The binder covered a surface of mixed character on an ImmA/IrrE family metallo-endopeptidase from Parerythrobacter. Helices supplied a largely nonpolar patch of proline, methionine and isoleucine, and the surrounding loops added aromatic, polar and charged groups. All structures and binding effects described here were predicted by a model, and none was measured in an experiment.

Target sequence: MEACNWQEPGGLPEVNRMVDFIEGLGIEVFVDTVPDAEEMGMTIRKGAIIIDPAAPVYPGDLLHEAGHLAVADPQQRATMEQMSDDPGEEMAAIAWSAAATVPCEITLEVLFHDMGYKGHAASLRMNFSQGNFLGVPMLAMWDMTAELHRPTPDMPAYPRMTRWLRGGDPVA

Starting binder, a 64-residue minibinder: MLRNSPFFLRHKNGHRKITKEIRDRFVKRIEKASKNASPEELKLAKLMLEFLEKIMKEQEKEEQ

The two are predicted to dock like this:
């Protein structure tokens, strides 16, 4: 991770915590040249996150890339080469990444940085700070968490996650 | 710089577009999930649809 060109907000402490969490889920993170890295410093290859060390990359994007893998169809995750074009999966990845900020001990500013999200990072920070958790209905549909008004003894409400991987085992 | 945006990450051959078909499919999914929704769940569904519309507007500007 030290070989990468990390851009603020955030730095190596946040990066290392996010990588530890992501790899703890069974998702691998590699540093390698990305052949089509014209505008993408971080990509998916065979269900792993690949970071191009020569490209500017943002620490919070680790959780967003991991979120896409986490909410992907479990039968296709290990061979995944690109993100789904489904807006529901994108919003689910956003909600997943926001939940992951808790165990990773990072801020919404690091996660939803202004150089991403097509200029809507401030709106995401506002909504998630106010309890408007865009994407949570999708996570709930996949039994990864419960919506705020529908917790059960076995599935507490978001941002507590019962499953970090769609189709995976519940956490203890 | 917005070119490394994780939101709607690039397909190998360029920026992905949210087409009307993709939007309509998402709207139907939200309507199905909202069949017995509480007022709070309906508010969140509305916010998700509004967020999608904002993204589609930005997509159109990038093409112009």
């Amino acid at each position: 991770m030290e070989a990468c060109n990390w851009q603020e907000p955030g730095g190596l402490p946040e990066v290392n915590r996010m990588v530890d969490f992501i790899e703890g889920l069974g998702i691998e993170v590699f540093v390698d040249t990305v052949p089509d890295a014209e505008e993408m410093g971080m990509t998916i290859r065979k269900g792993a996150i690949i970071i191009d060390p020569a490209a500017p990359v943002y620490p919070g994007d680790l959780l967003h890339e991991a979120g896409h893998l986490a909410v992907a169809d479990p039968q296709q995750r290990a061979t995944m080469e690109q993100m789904s074009d489904d807006p529901g999966e994108e919003m689910a990845a956003i909600a997943w990444s926001a939940a992951a900020t808790v165990p990773c001990e990072i801020t919404l500013e690091v996660l939803f940085h202004d150089m991403g999200y097509k200029g809507h990072a401030a709106s995401l920070r506002m909504n998630f700070s106010q309890g408007n958790f865009l994407g949570v209905p999708m996570l709930a549909m996949w039994d990864m968490t419960a919506e705020l008004h529908r917790p059960t003894p076995d599935m507490p409400a978001y941002p507590r996650m019962t499953r970090w991987l769609r189709g995976g085992d519940p956490v203890a | 710089m917005l070119r490394n945006s994780p939101f709607f990450l690039r397909h190998k051959n360029g920026h992905r577009k949210i087409t009307k078909e993709i939007r309509d499919r998402f709207v139907k999914r939200i309507e199905k999930a909202s069949k017995n929704a509480s007022p709070e769940e309906l508010k969140l569904a509305k916010l998700m649809l509004e967020f999608l519309e904002k993204i589609m507007k930005e997509q159109e500007k990038e093409e112009q």

The binder used a long N-terminal loop and two helices. Its loop placed Phe7 against the target's Glu90, Ile94 and Tyr117. Its first helix lay over the target's Pro87, Gly88 and Met91, and its second ran from the target's His149 past Leu134 to His120. Each round made substitutions in the current lead, initially this design, and was judged against it.

The first round, F7Y/R29V, was predicted to bind far worse, and the model could not place the variant reliably. Tyrosine added a hydroxyl to the binder's loop ring beside the target's Ile94. In the first helix, valine removed the charge with which Arg29 had formed a salt bridge to the target's Asp86. Either change could have been responsible.

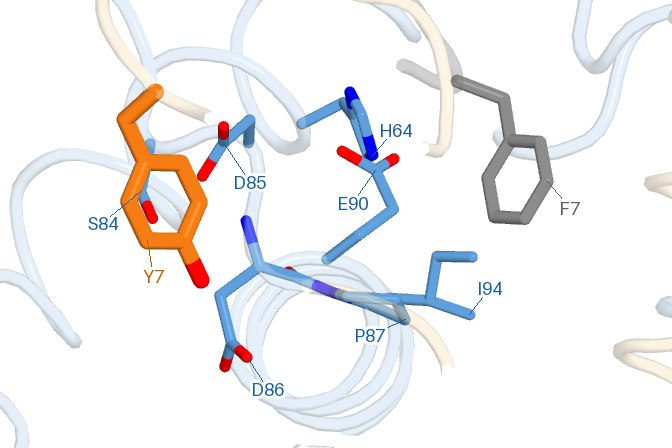
F7Y is overlaid on the earlier pose near the target's His64, Glu90 and Ile94, with the old side chain gray, the new one orange and target residues blue. Here and below, any dashes link polar atoms that lie close in one sampled model; the text goes by what most predictions agree on, which may be fewer bonds.

I55P was expected to reduce affinity sharply. The binder's Ile55 had rested against the target's His120, and the variant had no dependable binding position. Proline lacks the backbone NH needed for helical hydrogen bonding, so it probably disturbed the second helix.

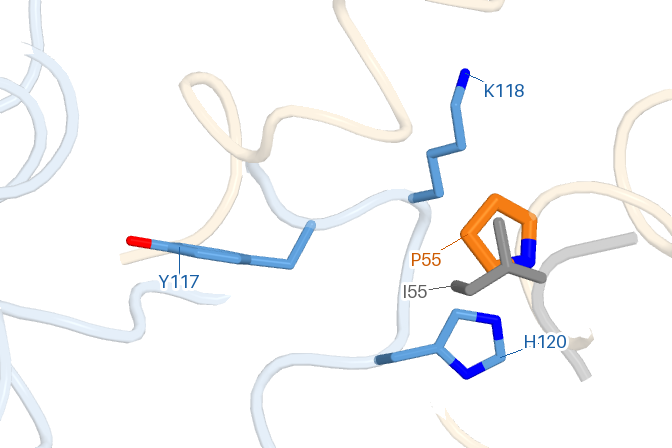
I55P is overlaid on the earlier pose beside the target's Tyr117, Lys118 and His120.

With A33L, the design was predicted to bind better. Ala33, in the binder's first helix, had made no consistent contact, and leucine only grazed the target's Pro137. However, the binder's Phe26 now reached the target's Met138 and its Phe51 reached Met91, although its Ser5 lost a hydrogen bond to the backbone of Lys118. The larger side chain may have helped seat both helices on the nonpolar patch. This variant became the current lead.

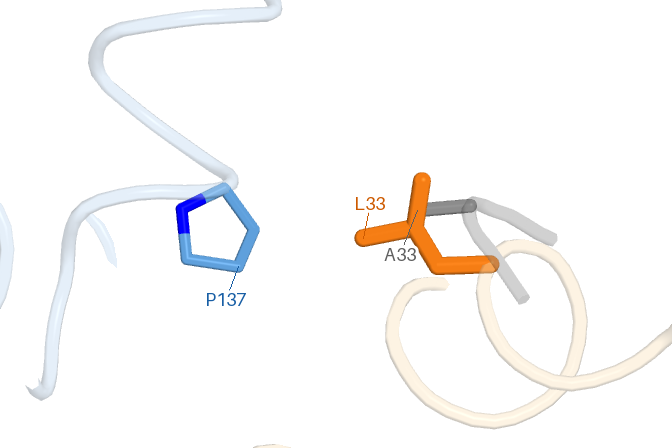
A33L is shown with the target's Pro137.

Round four paired F7Y/L9Y in the loop and was expected to give a much weaker binder. The binding position shifted, and Tyr7 kept none of the contacts that Phe7 had made with the target's Glu90, Ile94 and Tyr117. The binder's position 9 merely traded a brush with the target's Lys118 for one with Met40. F7Y had now appeared in two poor variants, which made it suspect without isolating it.

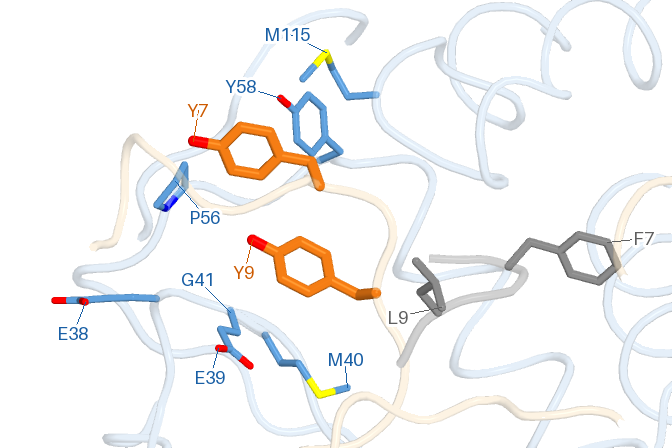
F7Y/L9Y is shown near the target's Glu39, Met40 and Tyr58, with the old binder overlaid on the new pose.

By the model, F7Q/F51I was far less likely to bind, and no reliable complex emerged. Two binder rings disappeared together: Phe7 in the loop, and Phe51 in the second helix, which had lain against the target's Met91, His120, Leu124 and Leu134. Polar glutamine and smaller isoleucine probably could not cover the same surfaces, though their effects could not be separated.

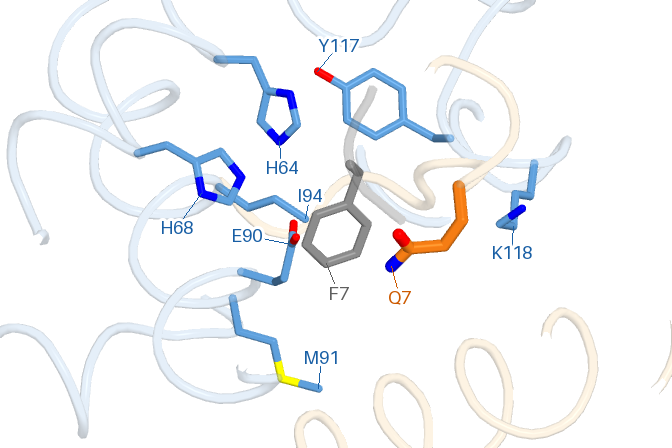
F7Q is overlaid on the earlier pose among the target's His64, Glu90, Ile94 and Tyr117.

Next came K17I/M48L, with a large predicted loss of affinity and again no trustworthy placement. The binder's loop residue Lys17 had only skimmed the target's Asp85, whereas Met48, in the second helix, had nestled among the target's Met91, Leu134, Gly135, Pro137 and Met138. Branched leucine may have fitted where flexible methionine lay only with difficulty, but K17I could also have contributed.

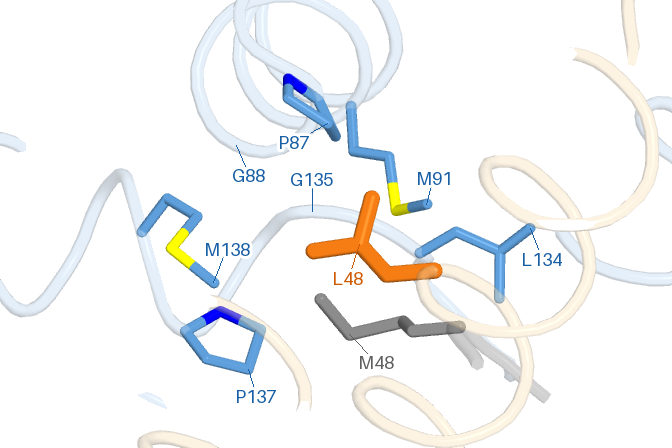
M48L is overlaid on the earlier pose among the target's Met91, Leu134, Pro137 and Met138.

R29L, tested alone, was predicted to bind much worse. In the current lead, the binder's Arg29 lay along the target's Met138 and Met141; with leucine, the model found no convincing arrangement. Nonpolar neighbors were evidently not enough to make leucine suitable. Arginine's long stem and charged tip may both have mattered.

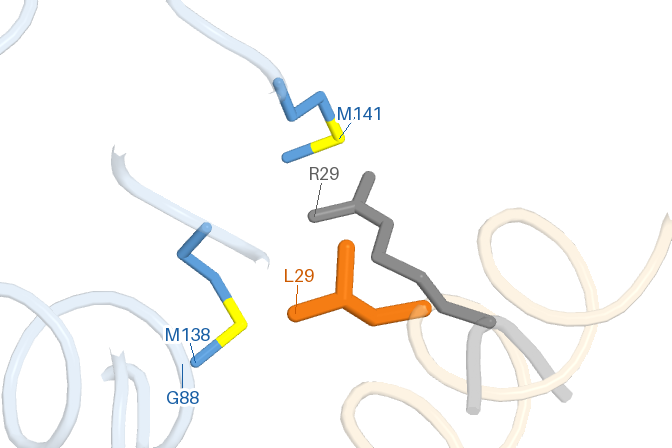
R29L is shown with the target's Gly88, Met138 and Met141.

The substitutions E40D/E41D were expected to weaken binding greatly. Both shortened acidic side chains near the start of the binder's second helix. Position 40 lost its contact with the target's His149, while Asp41 gained a hydrogen bond to that histidine, kept a salt bridge to Arg150 and stayed near the like-charged Glu147. These contacts did not explain so large a loss.

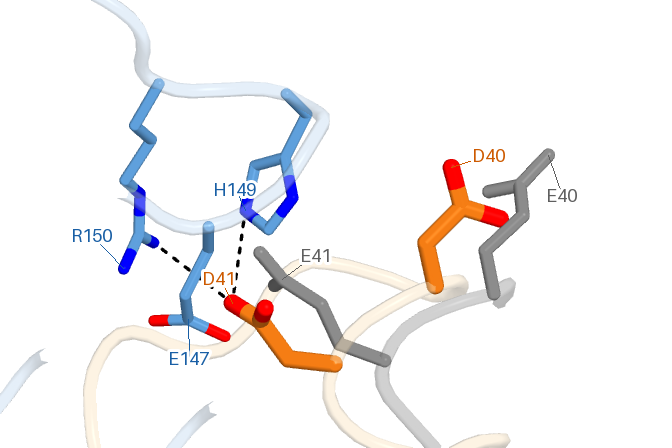
E40D/E41D is shown with the target's Glu147, His149 and Arg150.

P6Y left predicted affinity about the same. The binder's loop residue Pro6 had touched the target's Met40, His64 and Met83, and tyrosine leaned on Lys118 instead. The binder's Phe7 also exchanged the target's Glu90 for Met83. The loop apparently accommodated a ring by trading contacts, and the current lead was retained.

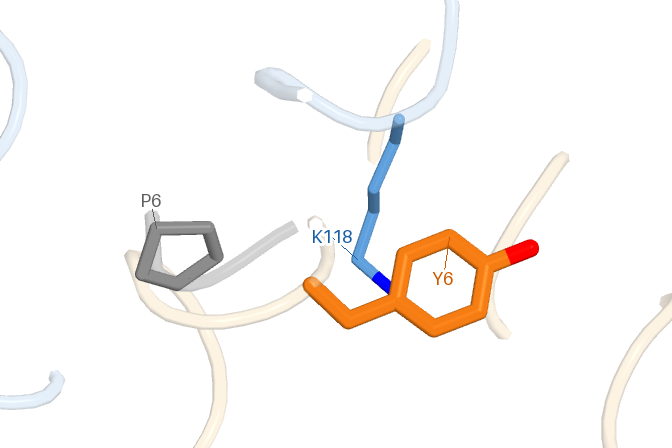
P6Y is shown beside the target's Lys118, with the old binder overlaid on the new pose.

In round ten, I18A was expected to be a weaker binder. Ile18, in the binder's loop, had rested on the target's Pro87, and alanine made no lasting contact. New contacts from the binder's Phe7 and Ile55 to the target's Lys118 did not compensate, suggesting that nonpolar bulk at position 18 was useful.

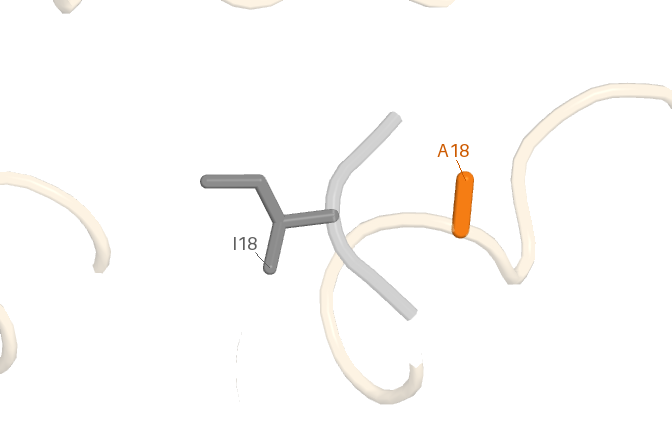
I18A is shown with the old binder overlaid on the new pose and no target residue close enough to draw.

The model rated P6E far less likely to bind. The binder shifted, and glutamate only brushed the target's Gly116, Tyr117 and Lys118, giving up proline's contacts with Met40, His64 and Met83. Since tyrosine had been tolerated, losing proline seemed an insufficient explanation. A negative charge may have been unwelcome near the target's acidic residues, such as Asp61.

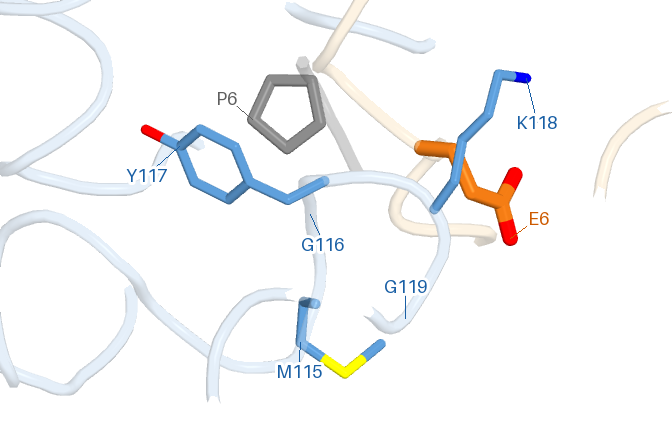
P6E is shown near the target's Gly116, Tyr117 and Lys118, with the old binder overlaid on the new pose.

E58R was predicted to bind worse. Late in the binder's second helix, Glu58 had been in light contact with the target's Lys118 and His120. Arginine lay against Lys118 and hydrogen-bonded to its backbone, but also brought positive charge to a lysine, which may have outweighed the new bond.

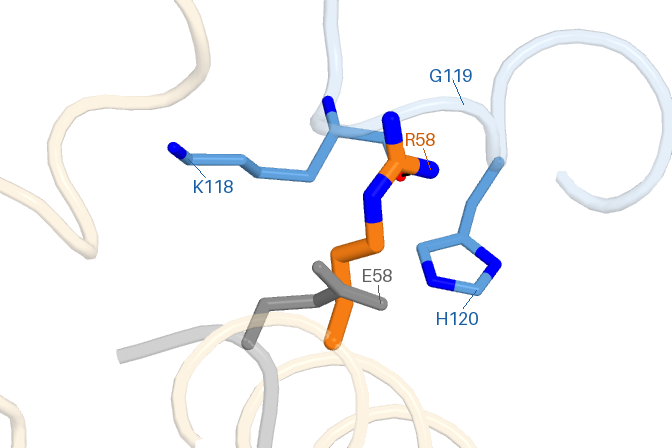
E58R is shown with the target's Lys118, Gly119 and His120.

Another charge reversal, E41R, was expected to enhance affinity. The binder's Glu41 had paired with the target's Arg150 while sitting near the like-charged Glu147. Arginine swapped these relationships, forming a salt bridge with Glu147 and sitting near Arg150. The binder's Glu40 also gained contact with the target's Leu148 and hydrogen bonds to His149, although two nonpolar contacts elsewhere lapsed. Better engagement of this target loop plausibly explained the gain, and E41R joined A33L in the current lead.

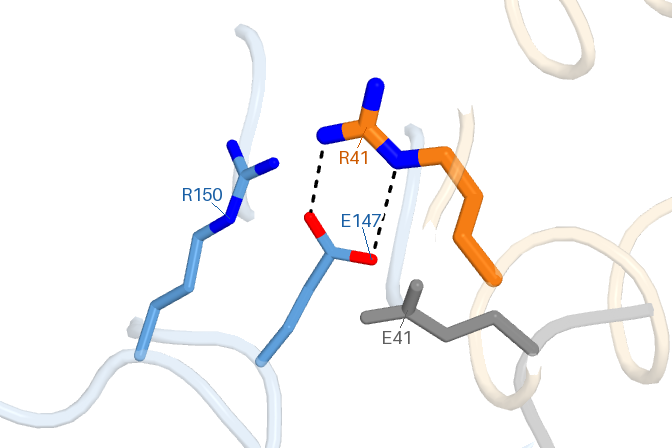
E41R is shown with the target's Glu147 and Arg150.

N4W/I55Y produced what was expected to be a much weaker binder. In the binder's loop, tryptophan went well beyond asparagine's slight touch on the target's Met40, reaching Gly41 and Tyr58 and hydrogen-bonding to the backbone of Pro56. In the second helix, Tyr55 pressed on the target's Lys118, but the binder's Phe51 lost the target's Met91. Added bulk at either site may have pulled the binder off the central patch.

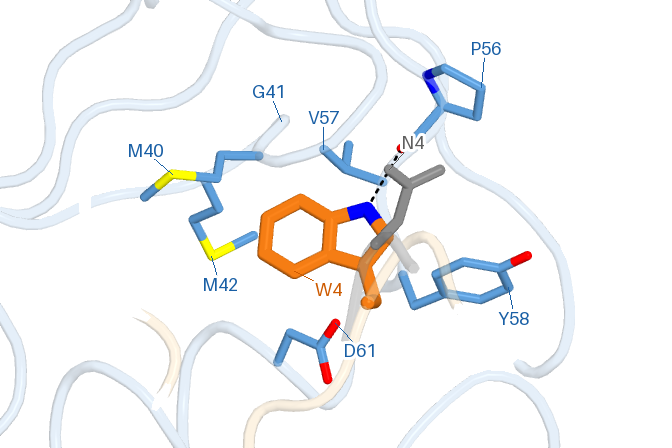
N4W is shown with the target's Met40, Gly41, Pro56 and Tyr58.

E40D on its own was predicted to bind about as well as the current lead, which stayed in place. The binder's shorter Asp40 lost the hydrogen bonds to the target's His149 and only skimmed it and Leu148. Those bonds therefore seemed dispensable. This cast suspicion on E41D in round eight, although the background had since changed.

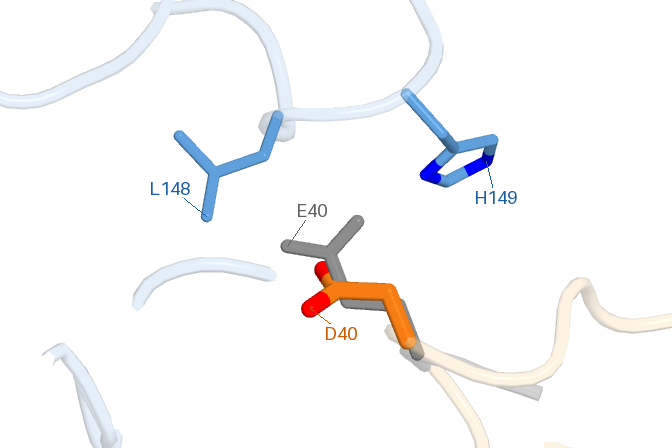
E40D is shown with the target's Leu148 and His149.

For L2R/P6F, expected affinity was essentially unchanged. In the binder's loop, Arg2 met the target's Glu39, where leucine had grazed Met115. Phe6 lay against the target's Tyr117, whereas Pro6 had no steady partner in this lead. Position 6 again appeared to tolerate a ring, but neither substitution was kept.

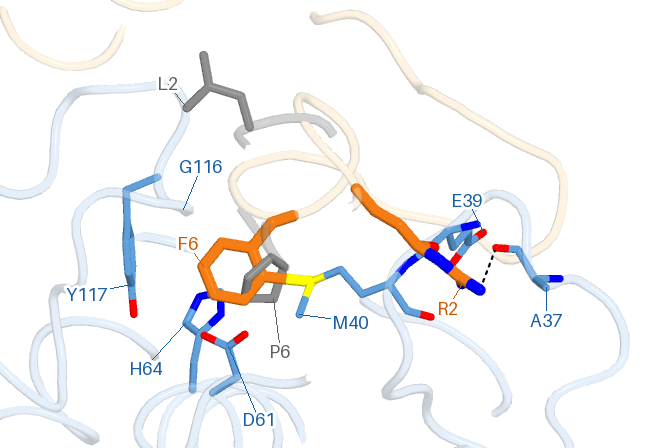
L2R/P6F is shown near the target's Glu39, Met40 and Tyr117, with the old binder overlaid on the new pose.

R3F/L44N was more likely to bind, by the model. In the binder's loop, Arg3 had brushed the target's Glu39, and phenylalanine found no regular partner. In the second helix, Leu44 had touched the target's Asn132, Phe133 and Pro137; asparagine kept the latter two and hydrogen-bonded to the backbone of Phe133. An amide suits the exposed backbone of a loop, but L44N was never tested alone. The binder's Phe7 also gained the target's His64 and its Leu33 gained Met141, while its Leu47 and Phe51 each lost a leucine neighbor. Both substitutions were carried forward.

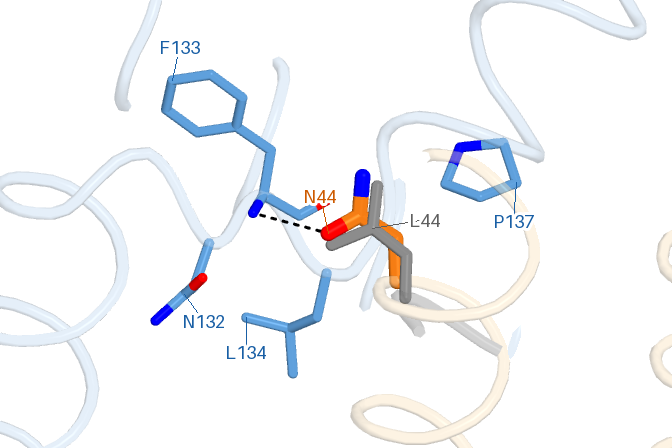
L44N is shown with the target's Asn132, Phe133, Leu134 and Pro137.

L47M made little difference to predicted binding and was not adopted. In the binder's second helix, methionine kept leucine's contact with the target's Asn132 and added Leu134. The binder's Asn44 gained a hydrogen bond to the backbone of the target's Gly135, but its Lys43 lost those to Gly131 and Asn132. Gains and losses seemed to cancel.

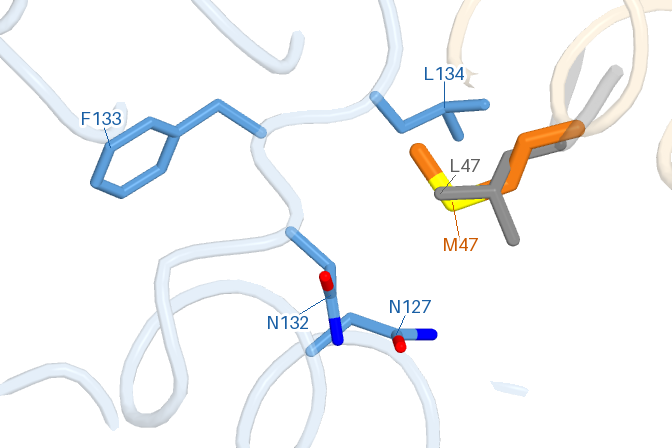
L47M is shown with the target's Asn127, Asn132, Phe133 and Leu134.

R29F was expected to reduce affinity. The ring touched the target's Met138 and Met141 just as the binder's Arg29 had, yet the binder's Leu33 lost the target's Met141, its Arg41 lost Pro137 and its Asn44 no longer rested against Phe133. As with leucine, a nonpolar replacement fell short, perhaps because arginine's flexible stem let the neighboring residues settle better.

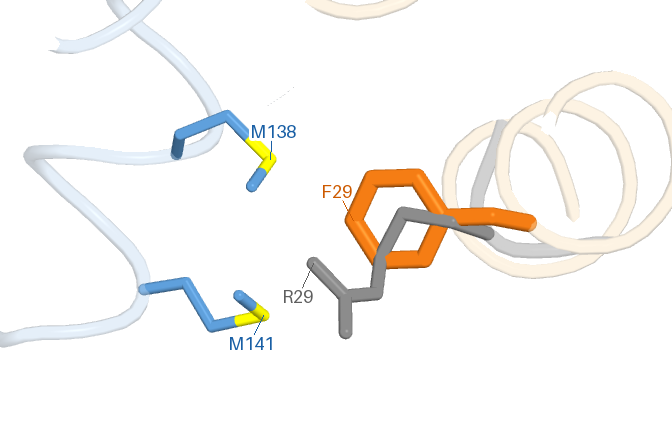
R29F is shown with the target's Met138 and Met141.

The best design overall came from round seventeen and carried R3F/A33L/E41R/L44N. It was predicted to bind far better than the start, with a confidently modelled interface.

Final binder: MLFNSPFFLRHKNGHRKITKEIRDRFVKRIEKLSKNASPERLKNAKLMLEFLEKIMKEQEKEEQ

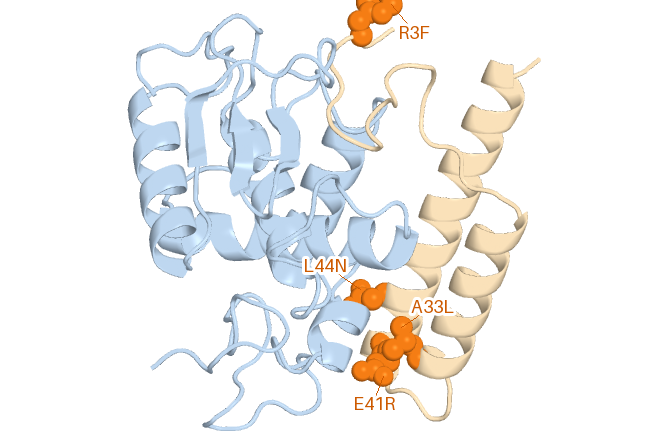
The final complex is shown with the target pale blue, the binder pale orange and the side chains that differ from the start as orange spheres.

Taken together, the predictions favored nonpolar coverage of the target's Pro87, Met91, Leu134, Pro137 and Met138 by the binder's Phe26, Met48 and Phe51, supported by Leu33 and a bulky Ile18. They also favored keeping the binder's Phe7 beside the target's Glu90, Ile94 and Tyr117, although positions 7, 48 and 51 were only ever changed in pairs. Around this center, they favored arginine at binder position 29 along the target's methionines, arginine at 41 facing its Glu147 and, less certainly, asparagine at 44 against the backbone of its Phe133.

Binder position 6 tolerated aromatic rings, 40 either acid, and 47 leucine or methionine. The predictions disfavored glutamate at 6, alanine at 18, nonpolar replacements at 29, proline at 55 and arginine at 58 near the target's Lys118. Extra contacts at the edges were no guarantee of better predicted binding, particularly when the central patch lost coverage.